Shaping a minibinder for a type III secretion chaperone

The target is a bacterial type III secretion system chaperone, or possibly one domain of it. The binding site spreads across strands and adjoining loops, where acidic and basic side chains lie among valines and aromatic rings.

The target sequence is: MTVEALERALTAAGFSGVEQVDGVVYARLTAADGEFTARPLGQGCELALCRSVRAADWQMAEWALHHPDAPLDLWQGETRLRLVVMPDGAALARWAALAEAFVLASTRWRKGQRDRGEGW

The starting binder, a 64-residue minibinder that meets the site with two helices, is: SEMEILQQMEAKLLFDYSHGRAYLMDLIQKEGSKEAERELAELKASVLAQMAEIHAGMARVARQ

Co-folded model of the target and the binder:
């Protein structure tokens, strides 16, 4: 699909701050603090959101048990959520819910790390 | 390899843009900051210029 079509799909889905820069679409979640990217991939797209926390191996494994189609990895010192979809309205609504859950979970992981000896 | 280095530079640049954009968009959306709007336009222009240089390097390497 074209990057222009992807930009329109994200706008129609109700994400905010939708903008194309250098073939990548940037967008923001509305129900949580989170910026994500979308890239054309064949007839669909790859959606990605990074959080400033290094998830432990067991946290990533637990996430993968509940979300086998969207496993986490570590990228550029952060934890990255990725999902490959055809960006129809139902898929993008599922992405919004999944990404919100990831933002909430990663916020709890960051707080747990601080409570264990970094923030007192 | 030189191509792998350029690909890593591209990925890093886009990653850094995403973080800067998130910060500035918060100021724009939550405070209506006109200064943040100008700063975001400047950041976008800088990223596109740097990306053009990276892509030119990739094209050069691909010709070898």
């Amino acid at each position: 699909m074209t990057v222009e079509a992807l930009e329109r799909a994200l706008t129609a889905a109700g994400f905010s701050g939708v903008e194309q820069v250098d073939g990548v679409v940037y967008a923001r979640l509305t129900a949580a603090d989170g910026e994500f990217t979308a890239r054309p991939l064949g007839q669909g797209c790859e959606l990605a959101l990074c959080r400033s926390v290094r998830a432990a191996d067991w946290q990533m494994a637990e996430w993968a048990l509940h979300h086998p189609d969207a496993p986490l990895d570590l990228w550029q010192g952060e934890t990255r959520l990725r999902l490959v979809v055809m960006p129809d309205g139902a898929a993008l609504a599922r992405w919004a819910a999944l990404a919100e859950a990831f933002v909430l979970a990663s916020t709890r992981w960051r707080k747990g790390q601080r409570d264990r000896g970094e923030g007192w | 390899s030189e191509m792998e280095i350029l690909q890593q530079m591209e990925a890093k640049l886009l990653f850094d843009y995403s973080h800067g954009r998130a910060y500035l968009m918060d100021l724009i959306q939550k405070e209506g900051s006109k200064e943040a709007e100008r700063e975001l336009a400047e950041l976008k222009a800088s990223v596109l210029a740097q990306m053009a240089e990276i892509h030119a390097g990739m094209a050069r390497v691909a010709r070898q």

Every structure and outcome here is computed rather than measured, with each substitution judged by how a prediction model rates the resulting interface. Substitutions are always in the binder, and each candidate is built from, and compared with, the best design so far.

What happens when F15→K and A22→S are made together in the first helix? Predicted affinity is about the same, so the starting design stays. Binder F15 rests against target W75, Q76 and E78; lysine gives up W75 but adds a hydrogen bond to the Q76 backbone. Binder S22 keeps a backbone hydrogen bond with target R28 and adds another with E35. The polar gains may offset the lost aromatic contact.

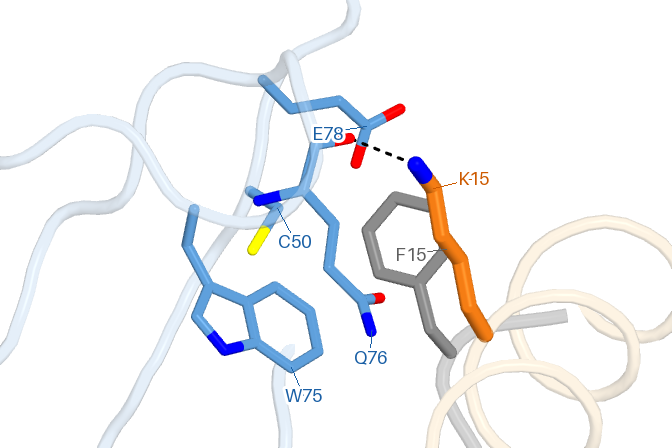
F15→K beside target W75, Q76 and E78, with the old side chain gray, the new one orange and target residues blue. Each close-up shows one of several predicted models, with close polar atoms joined by dashes; the description keeps to bonds found in a majority of the models.

How does A22→S fare when paired with M25→R, a turn further along the helix? The predicted effect is negative. Binder M25 originally lies against target R28, and the candidate has no reliable placement. Since S22 is tolerated in the previous pair, repulsion between the new arginine and target R28 is a plausible cause, though it is not tested alone.

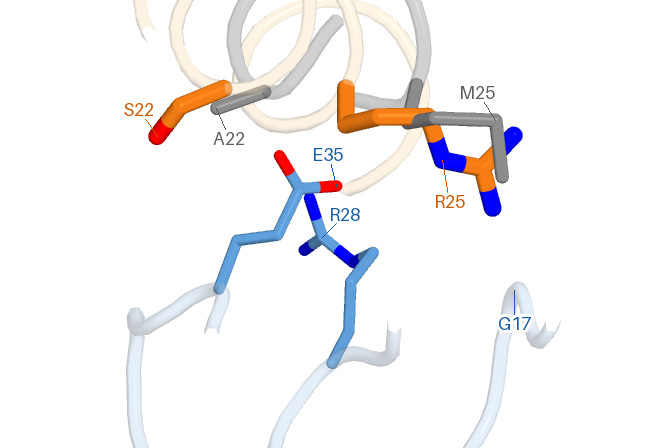
A22→S and M25→R with target G17, R28 and E35.

What about A11→V in the first helix and L48→Y in the second? Predicted affinity falls sharply. In the starting design, binder A11 touches target W75, and binder L48 sits against target V21 and D22. Both replacements are bulkier and could crowd these spots, but the model cannot place the candidate confidently enough to tell.

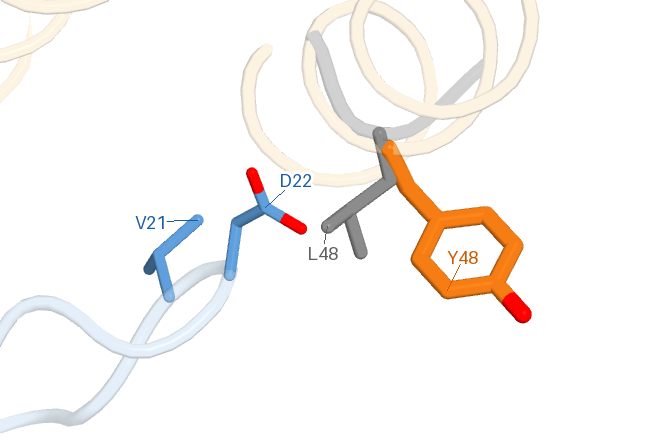
L48→Y near target V21 and D22, with the candidate laid onto the earlier design's pose.

How does the first helix respond to F15→Y with A22→I? The pair is strongly disfavored by the calculation. Tyrosine adds a hydroxyl to the ring facing target W75, Q76 and E78, while isoleucine puts a branched, nonpolar group beside the charged target residues R28 and E35. Either might fit poorly, and no dependable pose emerges to separate them.

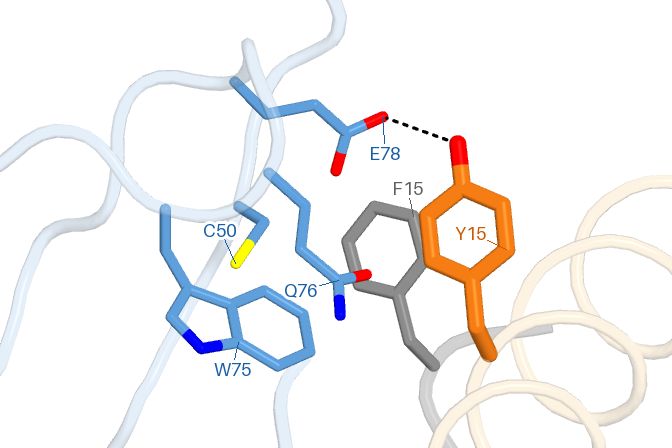
F15→Y among target C50, W75, Q76 and E78.

What does L14→F do by itself in the first helix? Predicted affinity rises, and this becomes the best design so far. Leucine only grazes target V24, Y26 and R39, whereas phenylalanine settles against target D22 and V24. Binder H19 also gains close contact with target E78. The broad ring probably fills space over the strands that leucine leaves open.

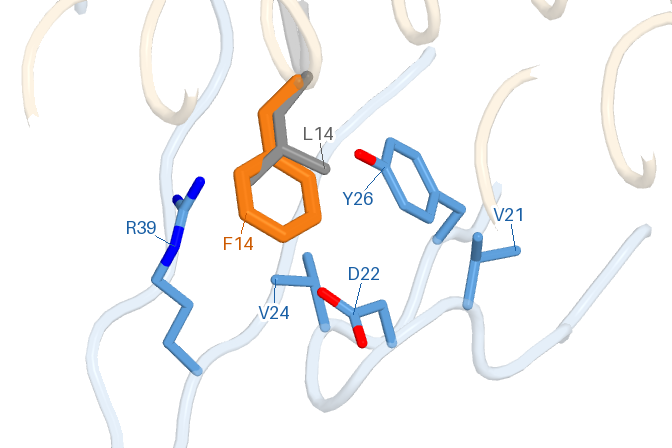
L14→F with target D22, V24, Y26 and R39.

With F14 in place, what follows from F15→H and, in the second helix, V47→Y? The predicted effect is positive, and both are carried forward. Histidine keeps the old ring's contacts with target W75, Q76 and E78, and its nitrogen allows a hydrogen bond to E78. Tyrosine reaches target V21, where valine has no lasting contact.

Binder F14 also trades target D22 for T37, R39 and W75. Binder E10 is no longer near the like-charged target D22, although binder Y17 loses its hydrogen bond to target E19. The gain may reflect this wider adjustment, and neither substitution can take sole credit.

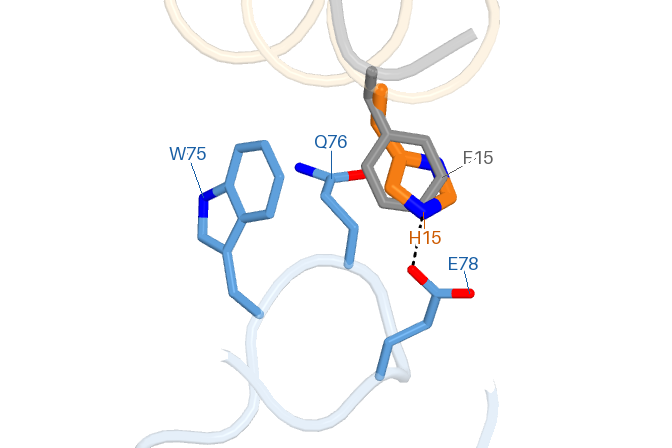
F15→H facing target W75, Q76 and E78.

What is the effect of Y47→F, which removes just a hydroxyl? Predicted affinity is far lower, so Y47 stays. Phenylalanine still touches target V21, but the binder shifts: its F14 loses target R39 and W75, and its H15 fits less closely against target E78. The hydroxyl seems to help set the pose, though the contacts do not explain how.

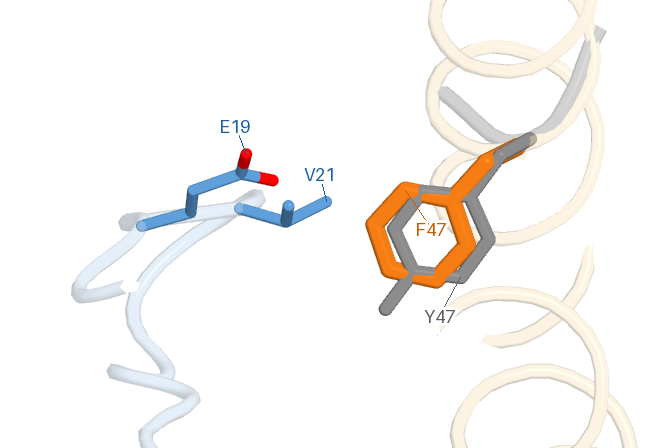
Y47→F near target E19 and V21, with the old binder laid onto the new pose.

How do H19→Q and K44→M, one in each helix, perform? The calculation strongly disfavors them. Binder H19 hydrogen-bonds to target E78, and binder K44 forms a salt bridge with target E19 while leaning on V21. Methionine cannot supply that charge pairing, which may contribute, but the candidate's pose is too uncertain to assign a cause.

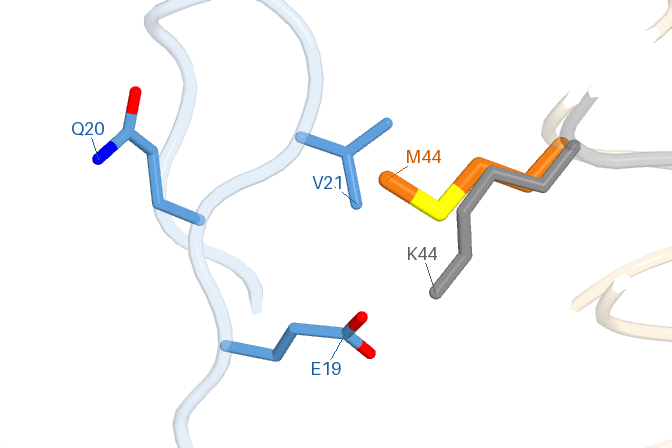
K44→M beside target E19, Q20 and V21, with the candidate overlaid on the earlier pose.

What comes of F14→H together with M51→A in the second helix? Predicted affinity falls a long way. Binder H14 keeps target V24 and R39 and hydrogen-bonds to Y26 and R39, but loses T37 and W75. Binder position 51 only brushes target D22 either way. Elsewhere, binder Y47 gains target D22, while the hydrogen bond from binder H15 and the packing of binder H19 are lost at target E78. New hydrogen bonds apparently do not repay these losses, although M51→A may share the blame.

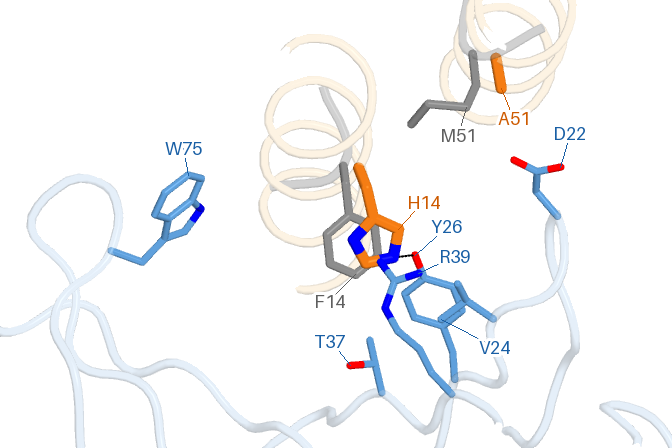
F14→H and M51→A with target D22, V24, Y26, T37, R39 and W75.

What if the first helix receives R21→K and Q29→M? The predicted effect is strongly negative. Binder R21 forms salt bridges with target E19 and E35 and lies against Y26, while binder Q29 hydrogen-bonds to target R28. The candidate docks differently, its K21 bonding to the backbone of target V84 and its M29 meeting target Q43 and M86. Lysine keeps the charge but may be unable to span the glutamates as arginine's broad, flat tip does.

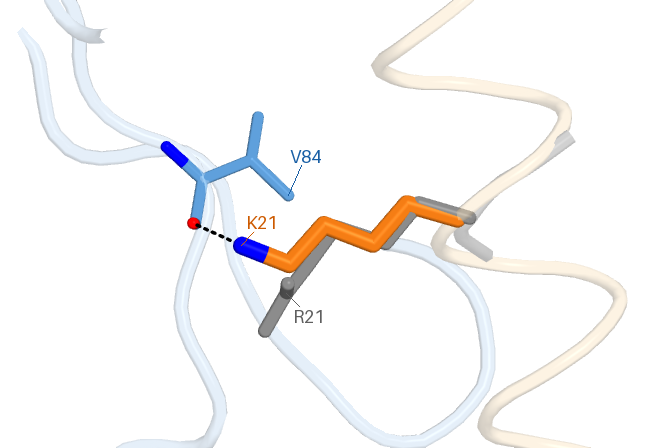
R21→K and target V84, with the old binder superimposed on the new pose.

How does A11→N combine with R21→I on the same helix? Predicted affinity is much lower. Binder A11 makes only glancing contact with target W75 and Q76. In the candidate's different pose, its N11 hydrogen-bonds to target R82 and its I21 touches target V84. Isoleucine cannot pair with the target's glutamates, which plausibly explains the move.

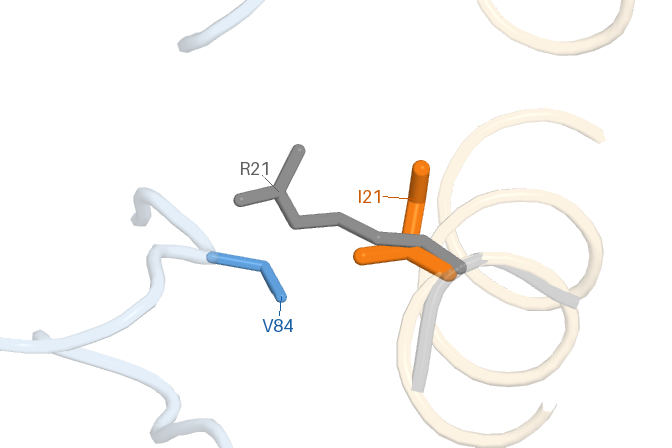
R21→I by target V84, with the old binder laid onto the new pose.

And R21→L with K30→Q, further along that helix? This pair is disfavored by the calculation. It removes the positive charges that pair with target E19, E35 and D33. The pose again changes, leaving binder L21 against target V84 and binder Q30 without a stable partner. Lost charge pairing is a likely reason, though each substitution's share is unknown.

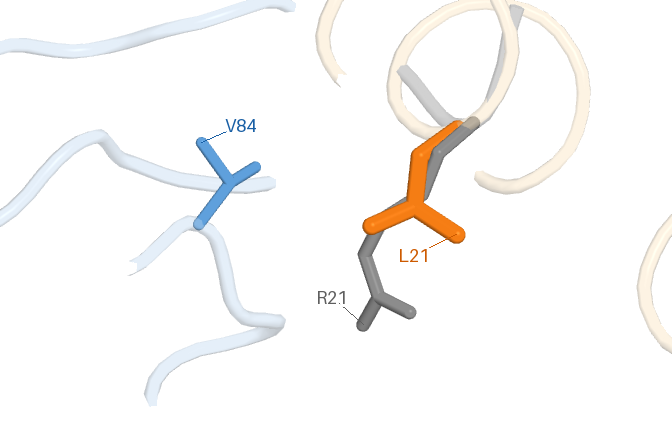
R21→L near target V84, with the old binder overlaid on the new pose.

What does G57→A do in the second helix? Predicted affinity is essentially unchanged, and the substitution is not kept. Alanine generally suits a helix better than glycine, but neither residue makes sustained contact with the target here.

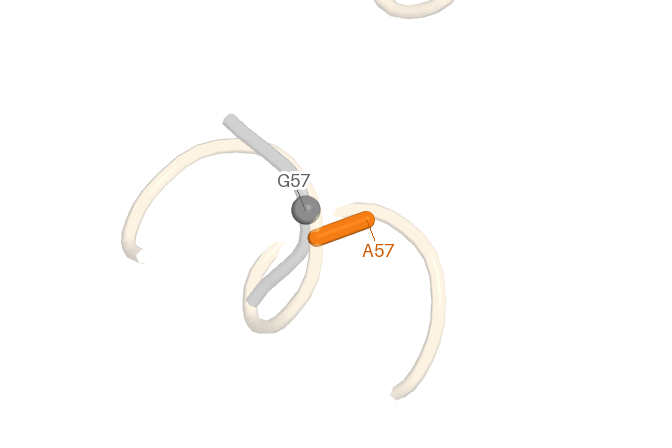
G57→A, with no target residue close enough to be drawn.

How does M51→K fare in that same helix? Predicted affinity falls. Methionine hardly reaches target D22, whereas lysine lies against it and forms a salt bridge, and binder S18 gains contact with target Y26. These contacts do not explain the decline. In general, a surface salt bridge need not repay the cost of drawing charges away from water.

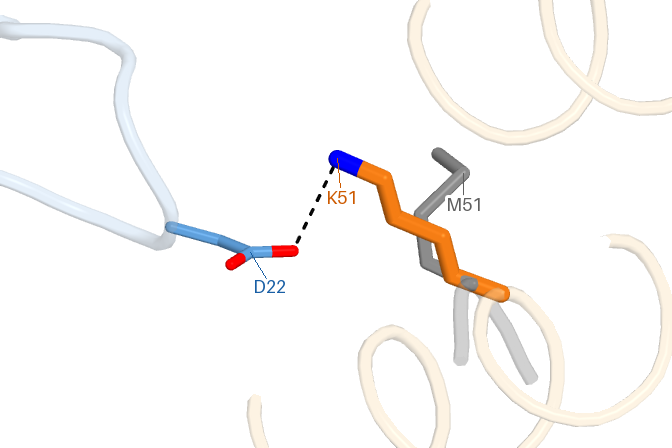
M51→K next to target D22.

What results from R21→I in the first helix and Y47→E in the second? The predicted effect is large and negative. The arginine's salt bridges disappear, as does the tyrosine's contact with target V21. In a different pose, binder I21 just skims target V84 and binder E47 has no consistent partner. Both positions appear sensitive in earlier candidates, so either change could be responsible.

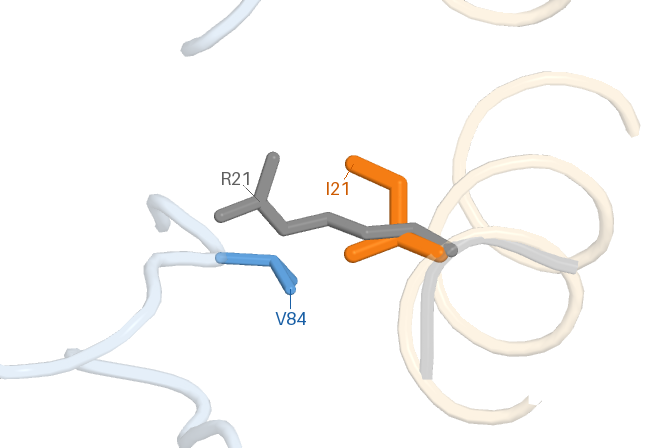
R21→I with target V84, the old binder placed onto the new pose.

What happens with A22→R and Q29→F in the first helix? The pair is favored by the calculation and joins the best design so far. Alanine makes only faint contact with target R28 and E35; arginine reaches out to hydrogen-bond with target S52 and the C50 backbone and to form a salt bridge with E78. Phenylalanine replaces glutamine's hydrogen bond to target R28 with ring contacts against G17 and R28.

Binder H19 loses its hold on target E78, and binder H15 no longer nestles against that glutamate, though it keeps its hydrogen bond. The new contacts seem to outweigh these losses, but the credit belongs to the pair.

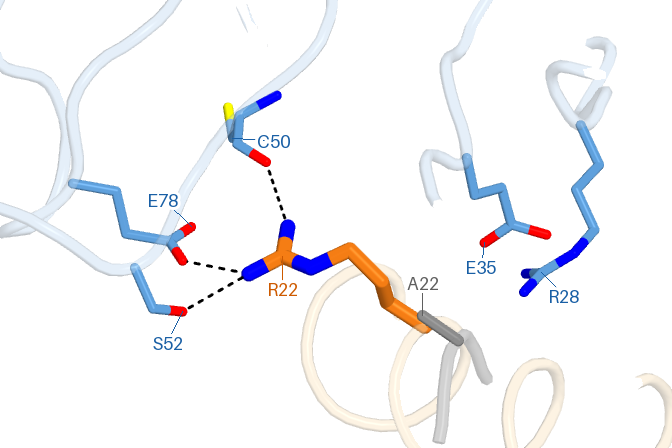
A22→R among target R28, E35, C50, S52 and E78.

What does M25→E do, between those two positions? Predicted affinity falls steeply. Methionine touches target R28 and E35 only lightly, and the glutamate candidate has no trustworthy pose. Repulsion from target E35 is possible, but the earlier pair containing M25→R is also disfavored, so this position may simply suit an uncharged side chain.

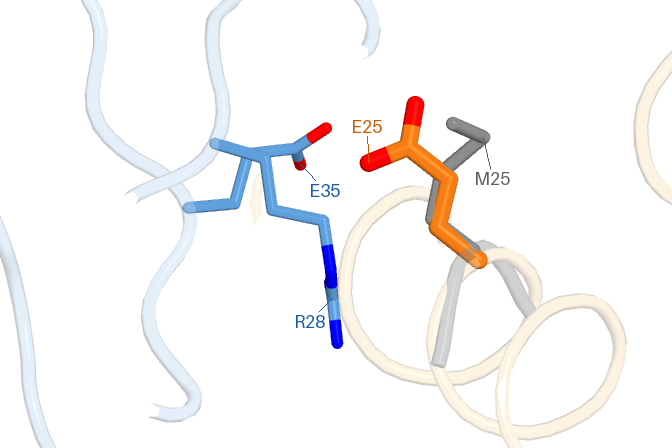
M25→E near target R28 and E35, with the candidate laid onto the earlier pose.

How do H19→K and R21→F work together in the first helix? Predicted affinity is far lower. Binder H19 by now only brushes target S52 and E78, while binder R21 still bridges target E19 and E35. The candidate adopts another pose, with its F21 against target V84 and V85 and its K19 lacking a regular partner. An aromatic ring appears unable to stand in for arginine, though the lysine may also matter.

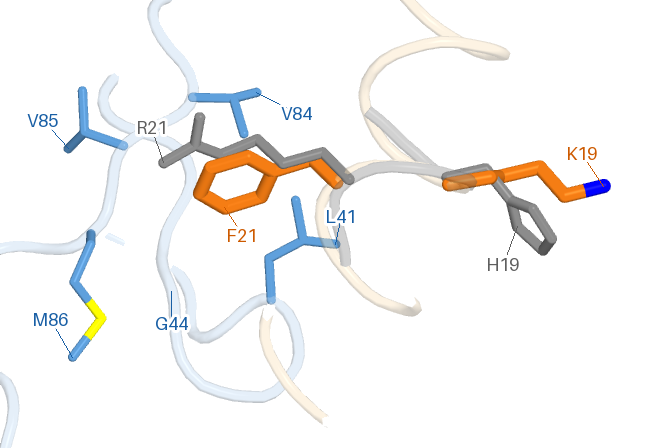
R21→F and H19→K with target V84, V85 and M86, the old binder laid onto the new pose.

The best design overall carries L14→F, F15→H, A22→R, Q29→F and V47→Y. Its predicted affinity is far higher than that of the starting design, and its interface is modelled with confidence.

Its sequence is: SEMEILQQMEAKLFHDYSHGRRYLMDLIFKEGSKEAERELAELKASYLAQMAEIHAGMARVARQ

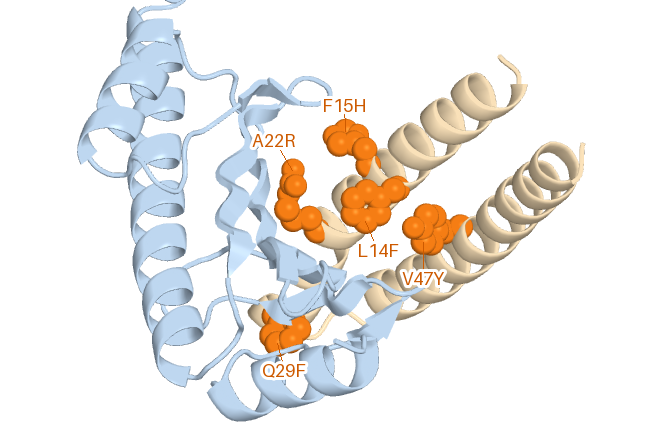
The whole final complex, with the target pale blue, the binder pale orange and side chains that differ from the start as orange spheres.

The predictions favor a binder that meets this target's acidic residues with well-placed positive charges. Binder R21 pairs with target E19 and E35, binder R22 with target E78, binder K30 with target D33, and binder K44 with target E19. Arginine at binder position 21 looks especially important: every candidate that replaces it is disfavored and changes pose, although each also carries a second substitution.

They also favor rings around those charges: binder F14 over target V24, T37, R39 and W75, binder Y17 against target V21 and Y26, and binder F29 beside target G17 and R28. At binder position 15, histidine offers both a ring for target W75 and a hydrogen bond for target E78. At binder position 47, facing target V21, tyrosine is strongly preferred to phenylalanine.

The calculations argue against a charge at binder position 25 and against lysine at 51. With less certainty, because the substitutions come in pairs, they also discourage histidine at binder position 14, isoleucine at 22, added bulk at 11 and 48, and removal of the binder's K30 or K44. An added hydrogen bond or salt bridge is not enough by itself; the favored designs extend their contact with the target while keeping the existing salt bridges in place.